Engineer: The target is Out at first protein homolog: MDRPELSTGVGASEEAPPTPAGPHPSALPHQDVKIFRALILGELEKGQSQFQALCFVTRLHHNEIIPSEAMAKLRQKNPRAVRQAEEVRGLEHLHMDVAVNFSQGGLLSPHLRNVCAEAADAIYTRQEDVRFWLEQGVDSSVFEALPKASEQMWLPRCGQAGDRGKPCVCRYGLSLAWYPCTLKYCHSRDRPAPYKCGIRSCQKSYSFDFYVPQRQLCLWDEDP
The starting binder is: MARRRKRWEYVDVFDASPDDPDPVVISRELISPDGEVVDRGFFTLREARRRRRAFLRFARRRLR

Predicted starting complex, target first:
Amino acid sequence: MDRPELSTGVGASEEAPPTPAGPHPSALPHQDVKIFRALILGELEKGQSQFQALCFVTRLHHNEIIPSEAMAKLRQKNPRAVRQAEEVRGLEHLHMDVAVNFSQGGLLSPHLRNVCAEAADAIYTRQEDVRFWLEQGVDSSVFEALPKASEQMWLPRCGQAGDRGKPCVCRYGLSLAWYPCTLKYCHSRDRPAPYKCGIRSCQKSYSFDFYVPQRQLCLWDEDP
Amino acid sequence: MARRRKRWEYVDVFDASPDDPDPVVISRELISPDGEVVDRGFFTLREARRRRRAFLRFARRRLR
């Protein structure tokens, strides 16, 4: 029984990530992402008989939230804790000018298809984050072009659009009254260095602008 | 802008690390038509999915 000699010239991963030292070389370049998933009911009084689902995906930056271990402890102690925000982080405007292909989304994050299943045709991200992910080796098939943010500024808001069959810019707003954003450190006479003693609560709001081909895909963005 | 929301909304925010198989939802909000957050909590992704399905069942009955 002849066993073909294994290629001596091919023993390492061909992907951009560093070659791991273990018996299972290089993994796909999955990324840390932040996902906002919204389900919005229609109003029967307005002839709207269905709901809409949206997913917004952004790069997850360090310092946005407490570490996973601390988050798990907070949940374990009191998953329904209510706190007042100690820090106001204001309003972030995001122009969502790229779509995420649902079937390929697993190449960006292993959680994305599970989280965004109801919003499979409404997963949005932004070009700034796509540029970063492409530099990290994420396959470009994940992303689909939409009109760029600069082109979207020439379209009317969906609440102001007179022609329901024409494209418009939809806006979805979200306000987080509080979330655990950073660890607190305390000083003690009995210790030479600060120690972790709590969490800091922050407030932050988001405004997502995104393209829709017709007003009916933007039921909540109505004129005053 | 003082426009009030007129719809039920269910919103989740996830920090999704590829190394975490069941990440915690960092904010789940059930928002009433009056614009009030009537339920908020920290849940695992699996727990949030069950609550999402319950919301969808509620939504389908209301929109019939």

Analyst: Every structure and every effect on binding discussed here is computed, not measured.

Engineer: Is binding predicted to increase, decrease or stay unchanged with Arg49→Lys in the binder?

Analyst: Essentially unchanged, so the starting design remains the baseline. Arg49, in the helix, hydrogen-bonds to target Asn114, whereas lysine finds no lasting partner. That bond seems to contribute little.

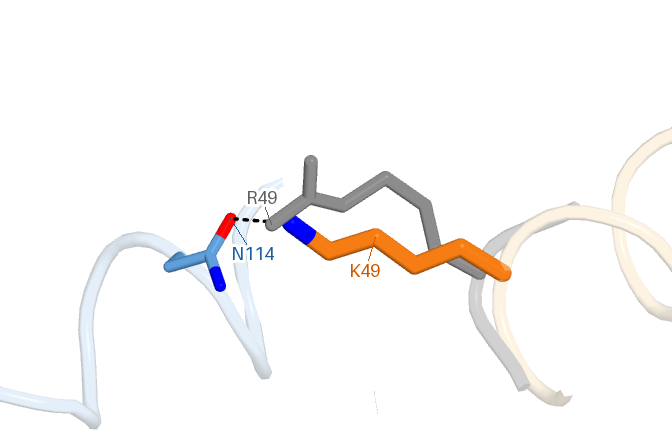
Arg49→Lys near target Asn114, with the old side chain gray, the new one orange and target residues blue. Here and below, any dashes link polar atoms that lie close in one sampled model; the description keeps to bonds found in a majority of the models.

Engineer: Does Thr44→Tyr make this a better binder?

Analyst: No, a worse one in the prediction. Both side chains rest against target Arg75 from a binder loop. Binder Leu63 loses its contact with target Gly42, but the contacts offer no clear explanation.

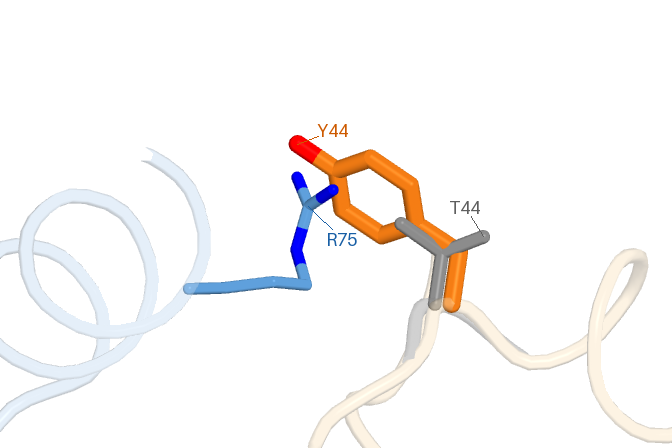
Thr44→Tyr beside target Arg75.

Engineer: Would the Phe14→Glu/Leu56→Tyr variant bind better or worse than the baseline?

Analyst: Far worse, as modelled. Phe14, on the first strand, lies against target Ile35, Arg37 and Val115. Glutamate keeps the backbone hydrogen bond to Ile35, but of that packing only Val115 remains. In the helix, Tyr56 retains leucine's contacts with target Leu39 and Phe51 and adds a hydrogen bond to Glu118. Placing a charge among hydrophobic residues may be costly, though either change could be responsible.

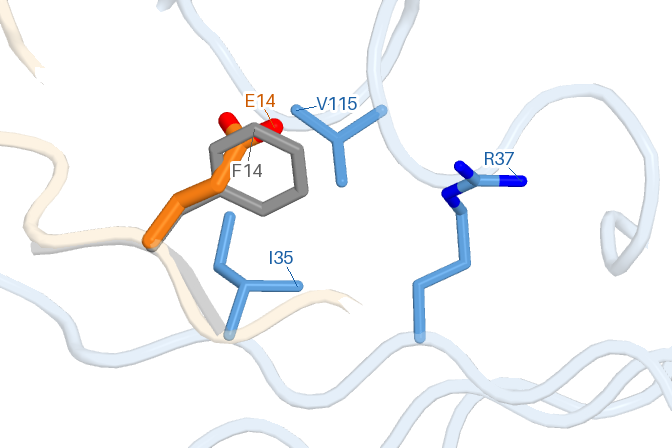
Phe14→Glu with target Ile35, Arg37 and Val115.

Engineer: Is Arg7→Phe/Phe14→Ala likely to strengthen binding?

Analyst: Yes, that is the prediction, and this becomes the baseline. On the first strand, Arg7 had a salt bridge to target Glu222 and hydrogen bonds, but sat near the target's like-charged Lys46. Phenylalanine instead nestles against target Ile40, Leu219 and Trp220, a plausible home for an aromatic ring. Ala14 keeps only the backbone bond to target Ile35, while binder Lys6 gains one to target Glu43. This variant cannot separate the two changes.

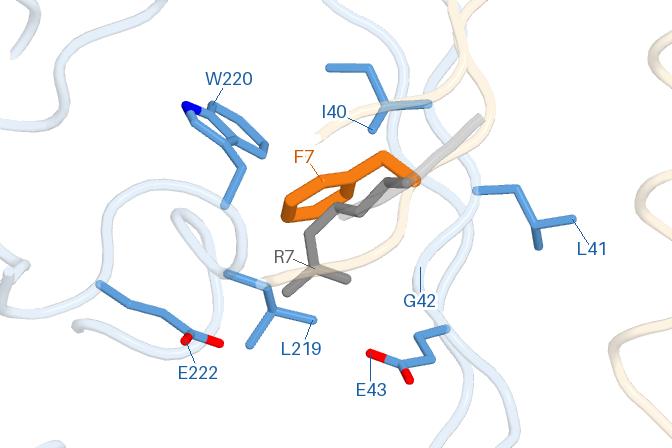
Arg7→Phe among target Ile40, Glu43, Leu219, Trp220 and Glu222.

Engineer: Would the binder bind better or worse after Val13→Phe/Ile26→Met?

Analyst: Worse, by the prediction. On the first strand, Val13 touches target Lys34 and Phe36; phenylalanine trades Phe36 for Ile35 and His111. Position 26, on the second strand, meets target Tyr179 either way. The binder shifts, and its Phe7 leaves target Trp220, so perhaps the new side chains do not fit the old arrangement.

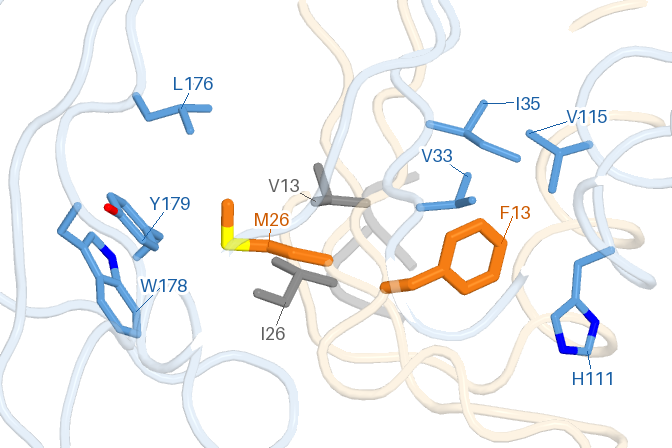
Val13→Phe/Ile26→Met, with the old binder laid onto the new pose, near target Ile35, His111 and Tyr179.

Engineer: Would Leu45→Tyr hurt the binder's grip?

Analyst: No, it is expected to improve it, and Tyr45 joins the baseline. This helix position leans on target Val115 before and after, and binder Phe42 regains a backbone bond to target Pro79. The larger ring may fill the space better, though the contacts do not establish that.

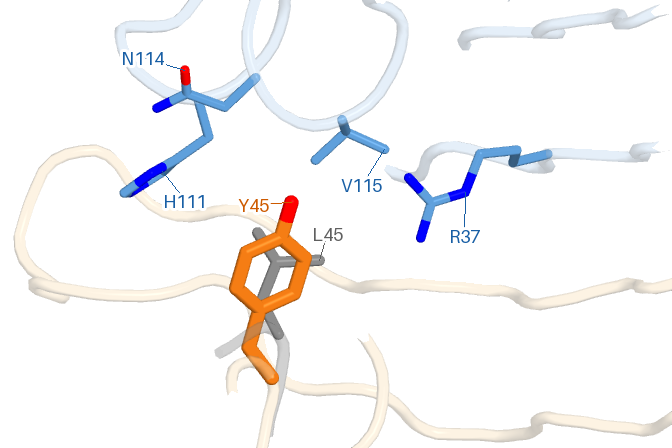
Leu45→Tyr with target Arg37, His111, Asn114 and Val115.

Engineer: How would you classify the effect of Glu9→Gly/Ala16→Gly?

Analyst: Predicted binding is greatly decreased. Glu9 hydrogen-bonds to target Tyr172, while Ala16 pairs with the backbone of target Val33 and touches His111. The variant cannot be placed reliably on the target, so its contacts are unknown. Two glycines remove side chains and add flexibility, which may undermine the first strand.

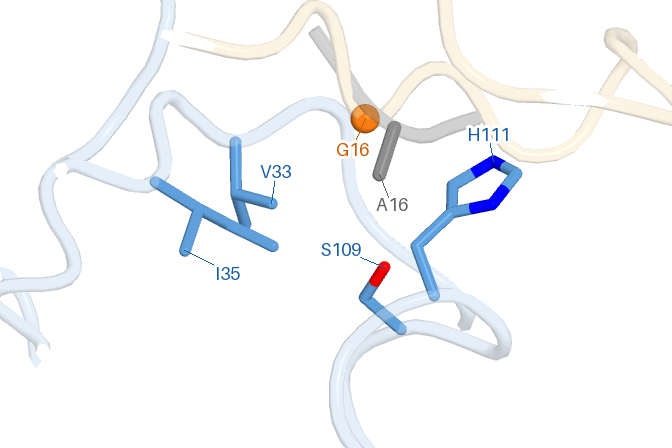
Ala16→Gly near target Val33, Ile35, Ser109 and His111.

Engineer: Does Arg40→Met/Ala59→Tyr make a better binder?

Analyst: No, a much worse one, as computed. Arg40, on the third strand, lies along target Trp178 and hydrogen-bonds to its backbone; methionine meets target Ala81 instead. In the helix, Tyr59 keeps target Leu41 and bonds to the Gly42 backbone, but lacks alanine's contact with Phe51. Two backbone bonds elsewhere also disappear. Either losing Trp178 or crowding the helix could account for the drop.

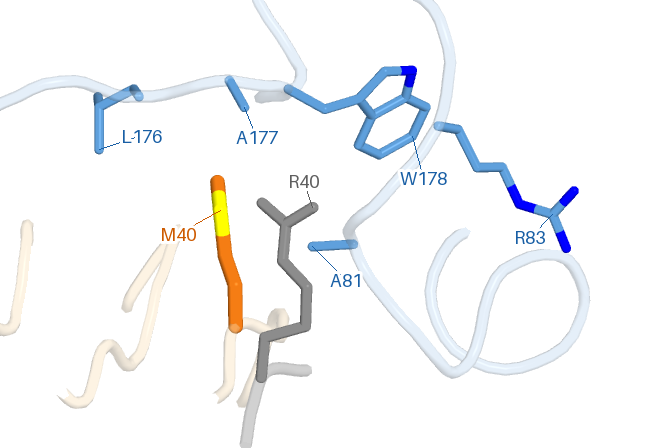
Arg40→Met with target Ala81, Arg83 and Trp178.

Engineer: Would Phe7→Arg/Asp15→Leu bind better or worse than the baseline?

Analyst: Worse than the baseline, in the prediction. Arg7 makes a salt bridge with target Glu222 but lacks phenylalanine's contact with Trp220. Along the same strand, Leu15 touches target Lys34, Leu60 and Ile65 but cannot keep aspartate's salt bridge to Lys34. Both losses could matter.

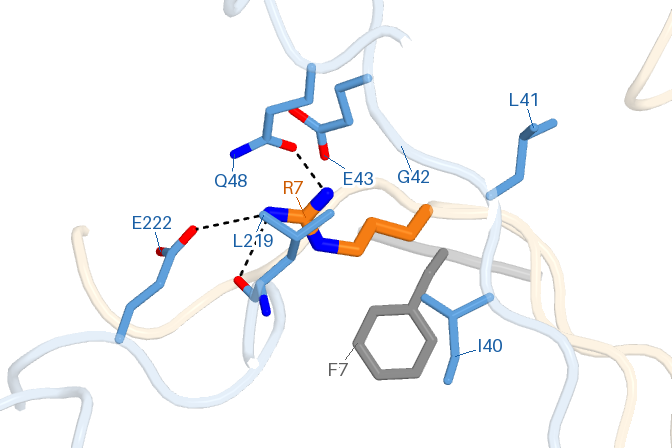
Phe7→Arg near target Ile40, Gln48, Leu219 and Glu222.

Engineer: Is Phe7→Arg alone likely to strengthen binding?

Analyst: No, it is predicted to weaken it. Arginine still reaches target Ile40 and Trp220 and adds polar links to Glu43 and Gln48, but comes close to the target's positive Lys46. Binder Lys6 and Phe42 also lose their backbone bonds to the target. In this baseline, a neutral ring apparently suits the patch better.

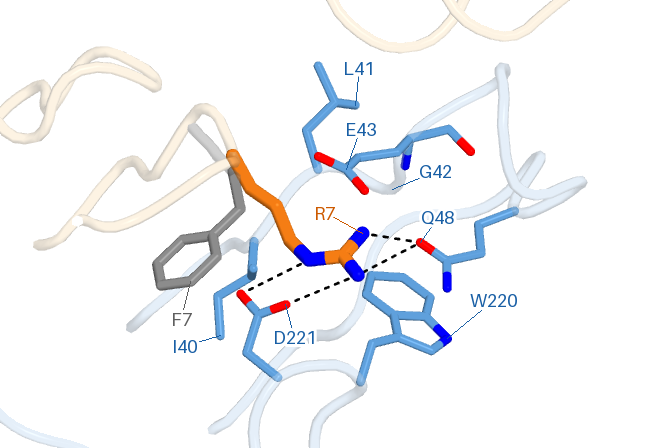
Phe7→Arg among target Ile40, Glu43, Gln48 and Trp220.

Engineer: Would binding be better or worse after Ser17→Thr/Leu56→Val?

Analyst: Worse, as modelled. In the loop after the first strand, threonine touches target Asp32 and Ile65 but drops serine's hydrogen bond to Asp32. Leu56 sits against target Phe51 and Glu118, whereas the shorter valine only grazes Leu39 and Phe51. Valine also suits helices less well, so both changes are suspects.

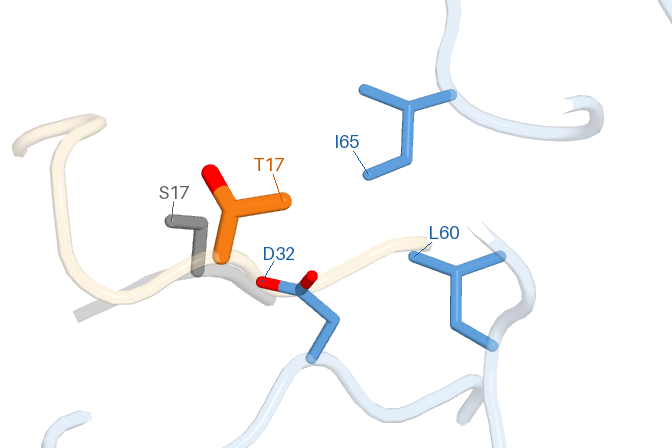
Ser17→Thr with target Asp32, Leu60 and Ile65.

Engineer: Would the Arg3→Phe/Gly41→Trp variant hurt the grip?

Analyst: Yes, predicted binding weakens sharply. Arg3, in the opening loop, hydrogen-bonds to the backbone of target Trp220; phenylalanine merely brushes target Glu45. On the third strand, Gly41 skims target Pro79 and Arg80, and tryptophan skims only Arg80. Neighbouring binder Phe42 loses target Leu74. The added bulk seems to find no useful pocket.

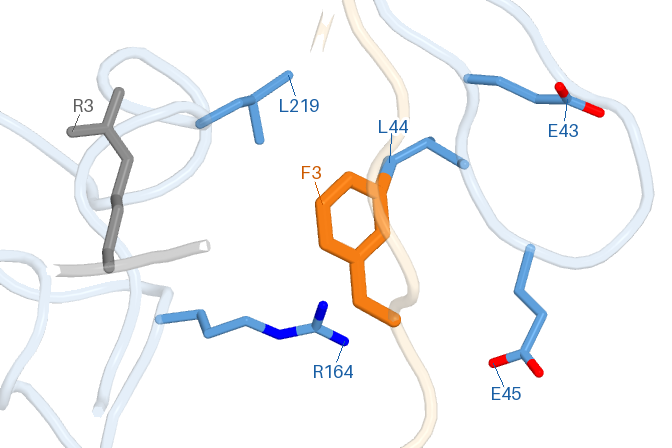
Arg3→Phe, with the old binder laid onto the new pose, near target Glu43, Glu45 and Leu219.

Engineer: Is binding increased, decreased or unchanged by Val24→Ile?

Analyst: Greatly decreased, in the prediction. Valine, on the second strand, hardly reaches target Met71 and Arg75, while isoleucine settles against both, and binder Glu47 gains a salt bridge to that arginine. These contacts do not explain the result; a closer fit in appearance need not be a more favorable one.

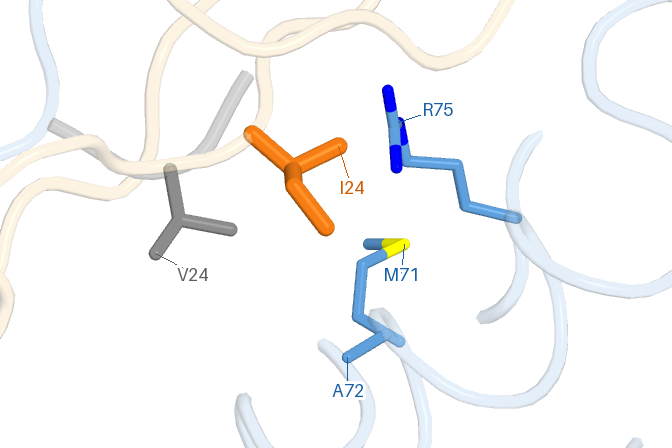
Val24→Ile beside target Met71, Ala72 and Arg75.

Engineer: Does Gly41→Met/Arg51→Glu improve the binder?

Analyst: No, it is predicted to be far worse. Methionine presses on target Arg80, which glycine only skimmed. In the helix, Glu51 removes a positive charge near that arginine but finds no steady partner. Binder Phe42 loses its backbone bond to target Pro79. Both variants replacing Gly41 fare badly, suggesting a need for glycine, although neither isolates it.

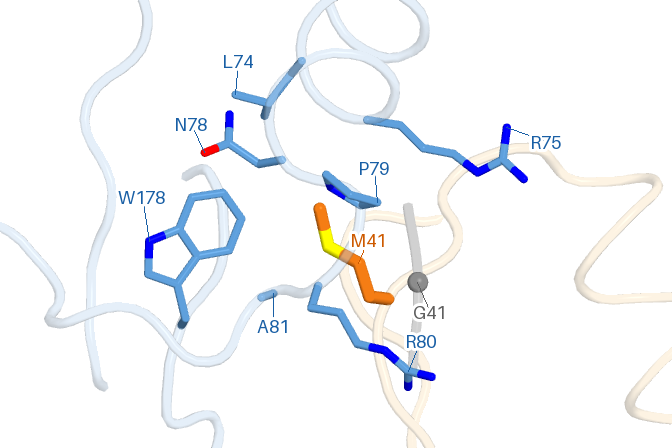
Gly41→Met with target Arg75, Pro79, Arg80 and Trp178.

Engineer: Would Arg40→Lys/Leu56→Lys bind better or worse than the baseline?

Analyst: Much worse, as computed. Lys40 stays against target Trp178 but loses arginine's hydrogen bond to its backbone. Lys56 keeps target Phe51 and forms a salt bridge with Glu118. That bridge may not repay the lost bond or the cost of a charge beside a hydrophobic patch.

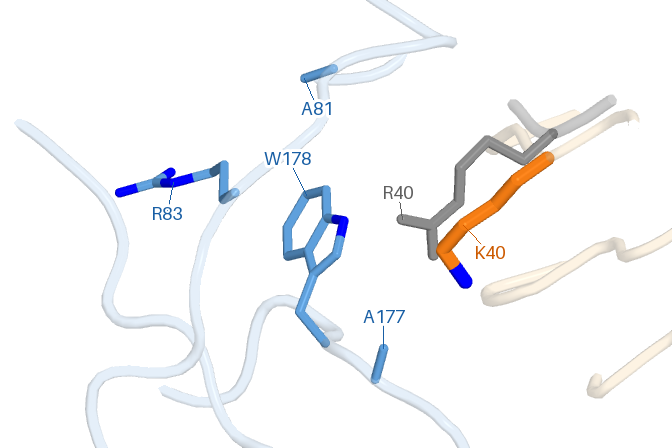
Arg40→Lys near target Ala81, Arg83, Ala177 and Trp178.

Engineer: Is Phe7→Arg/Phe43→Gly likely to strengthen binding?

Analyst: Yes, it is predicted to, and both changes enter the baseline. Arg7 keeps the contacts with target Ile40 and Trp220. Phe43, in the loop before the helix, rested on target Pro79 and Arg80; glycine lightly meets Met71 and Arg75 instead, and binder Glu47 gains a salt bridge to target Arg75. Since Phe7→Arg alone is unfavorable, the gain probably comes from Gly43, perhaps by letting the loop resettle.

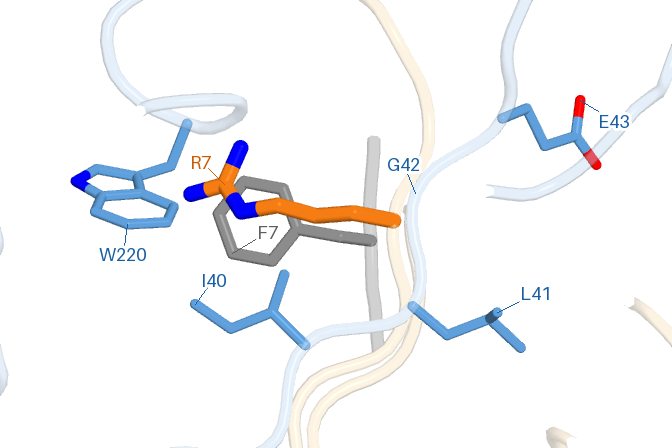
Phe7→Arg with target Ile40, Glu43 and Trp220.

Engineer: Would the binder bind better or worse after Arg7→Lys?

Analyst: Neither; predicted binding is similar, so Arg7 stays. Both lie against target Ile40 and Trp220, presumably using the hydrocarbon stretch of their long side chains.

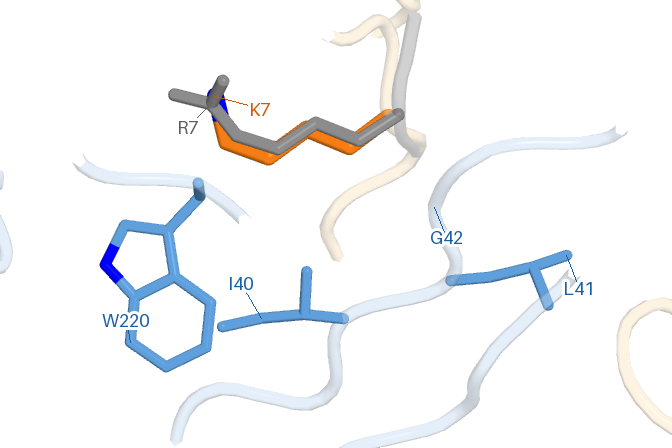
Arg7→Lys beside target Ile40, Leu41, Gly42 and Trp220.

Engineer: Which design ranks best overall?

Analyst: The one carrying Phe14→Ala/Phe43→Gly/Leu45→Tyr, predicted to bind far better than the start, with a confidently modelled interface. Its sequence is: MARRRKRWEYVDVADASPDDPDPVVISRELISPDGEVVDRGFGTYREARRRRRAFLRFARRRLR

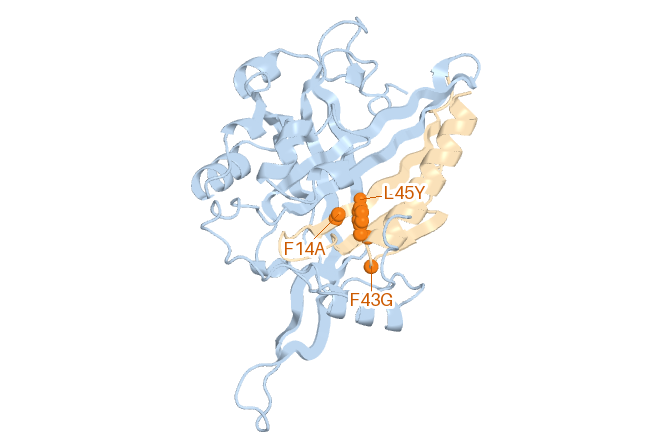
The whole final complex, with the target pale blue, the binder pale orange and side chains that differ from the start as orange spheres.

Engineer: What does this target want from a binder?

Analyst: The predictions favor a strand, binder residues 6 to 16, whose backbone pairs with target Val33 through Glu43. Along it, Glu9 bonds to target Tyr172, and acidic Asp12 and Asp15 meet target Arg37 and Lys34. Alanine suffices at 14. Position 7 suits a side chain that covers target Ile40 and Trp220: phenylalanine beats arginine in the direct comparison, but is untested alongside Gly43, where lysine matches arginine.

Beyond the strand, they favor glycine at 43, beside Phe42 on target Met71, Leu74, Arg75 and Trp178, and tyrosine at 45 against target Asn114 and Val115. Hydrophobic Leu56, Ala59 and Leu63 cover the target's Leu39, Leu41 and Phe51.

They disfavor isoleucine at binder position 24 and tyrosine at 44. With less certainty, because the changes come in pairs, they also disfavor glycines in the pairing strand, bulk at 13, 41 or 59, charge at 14 or 56, and replacing Arg40.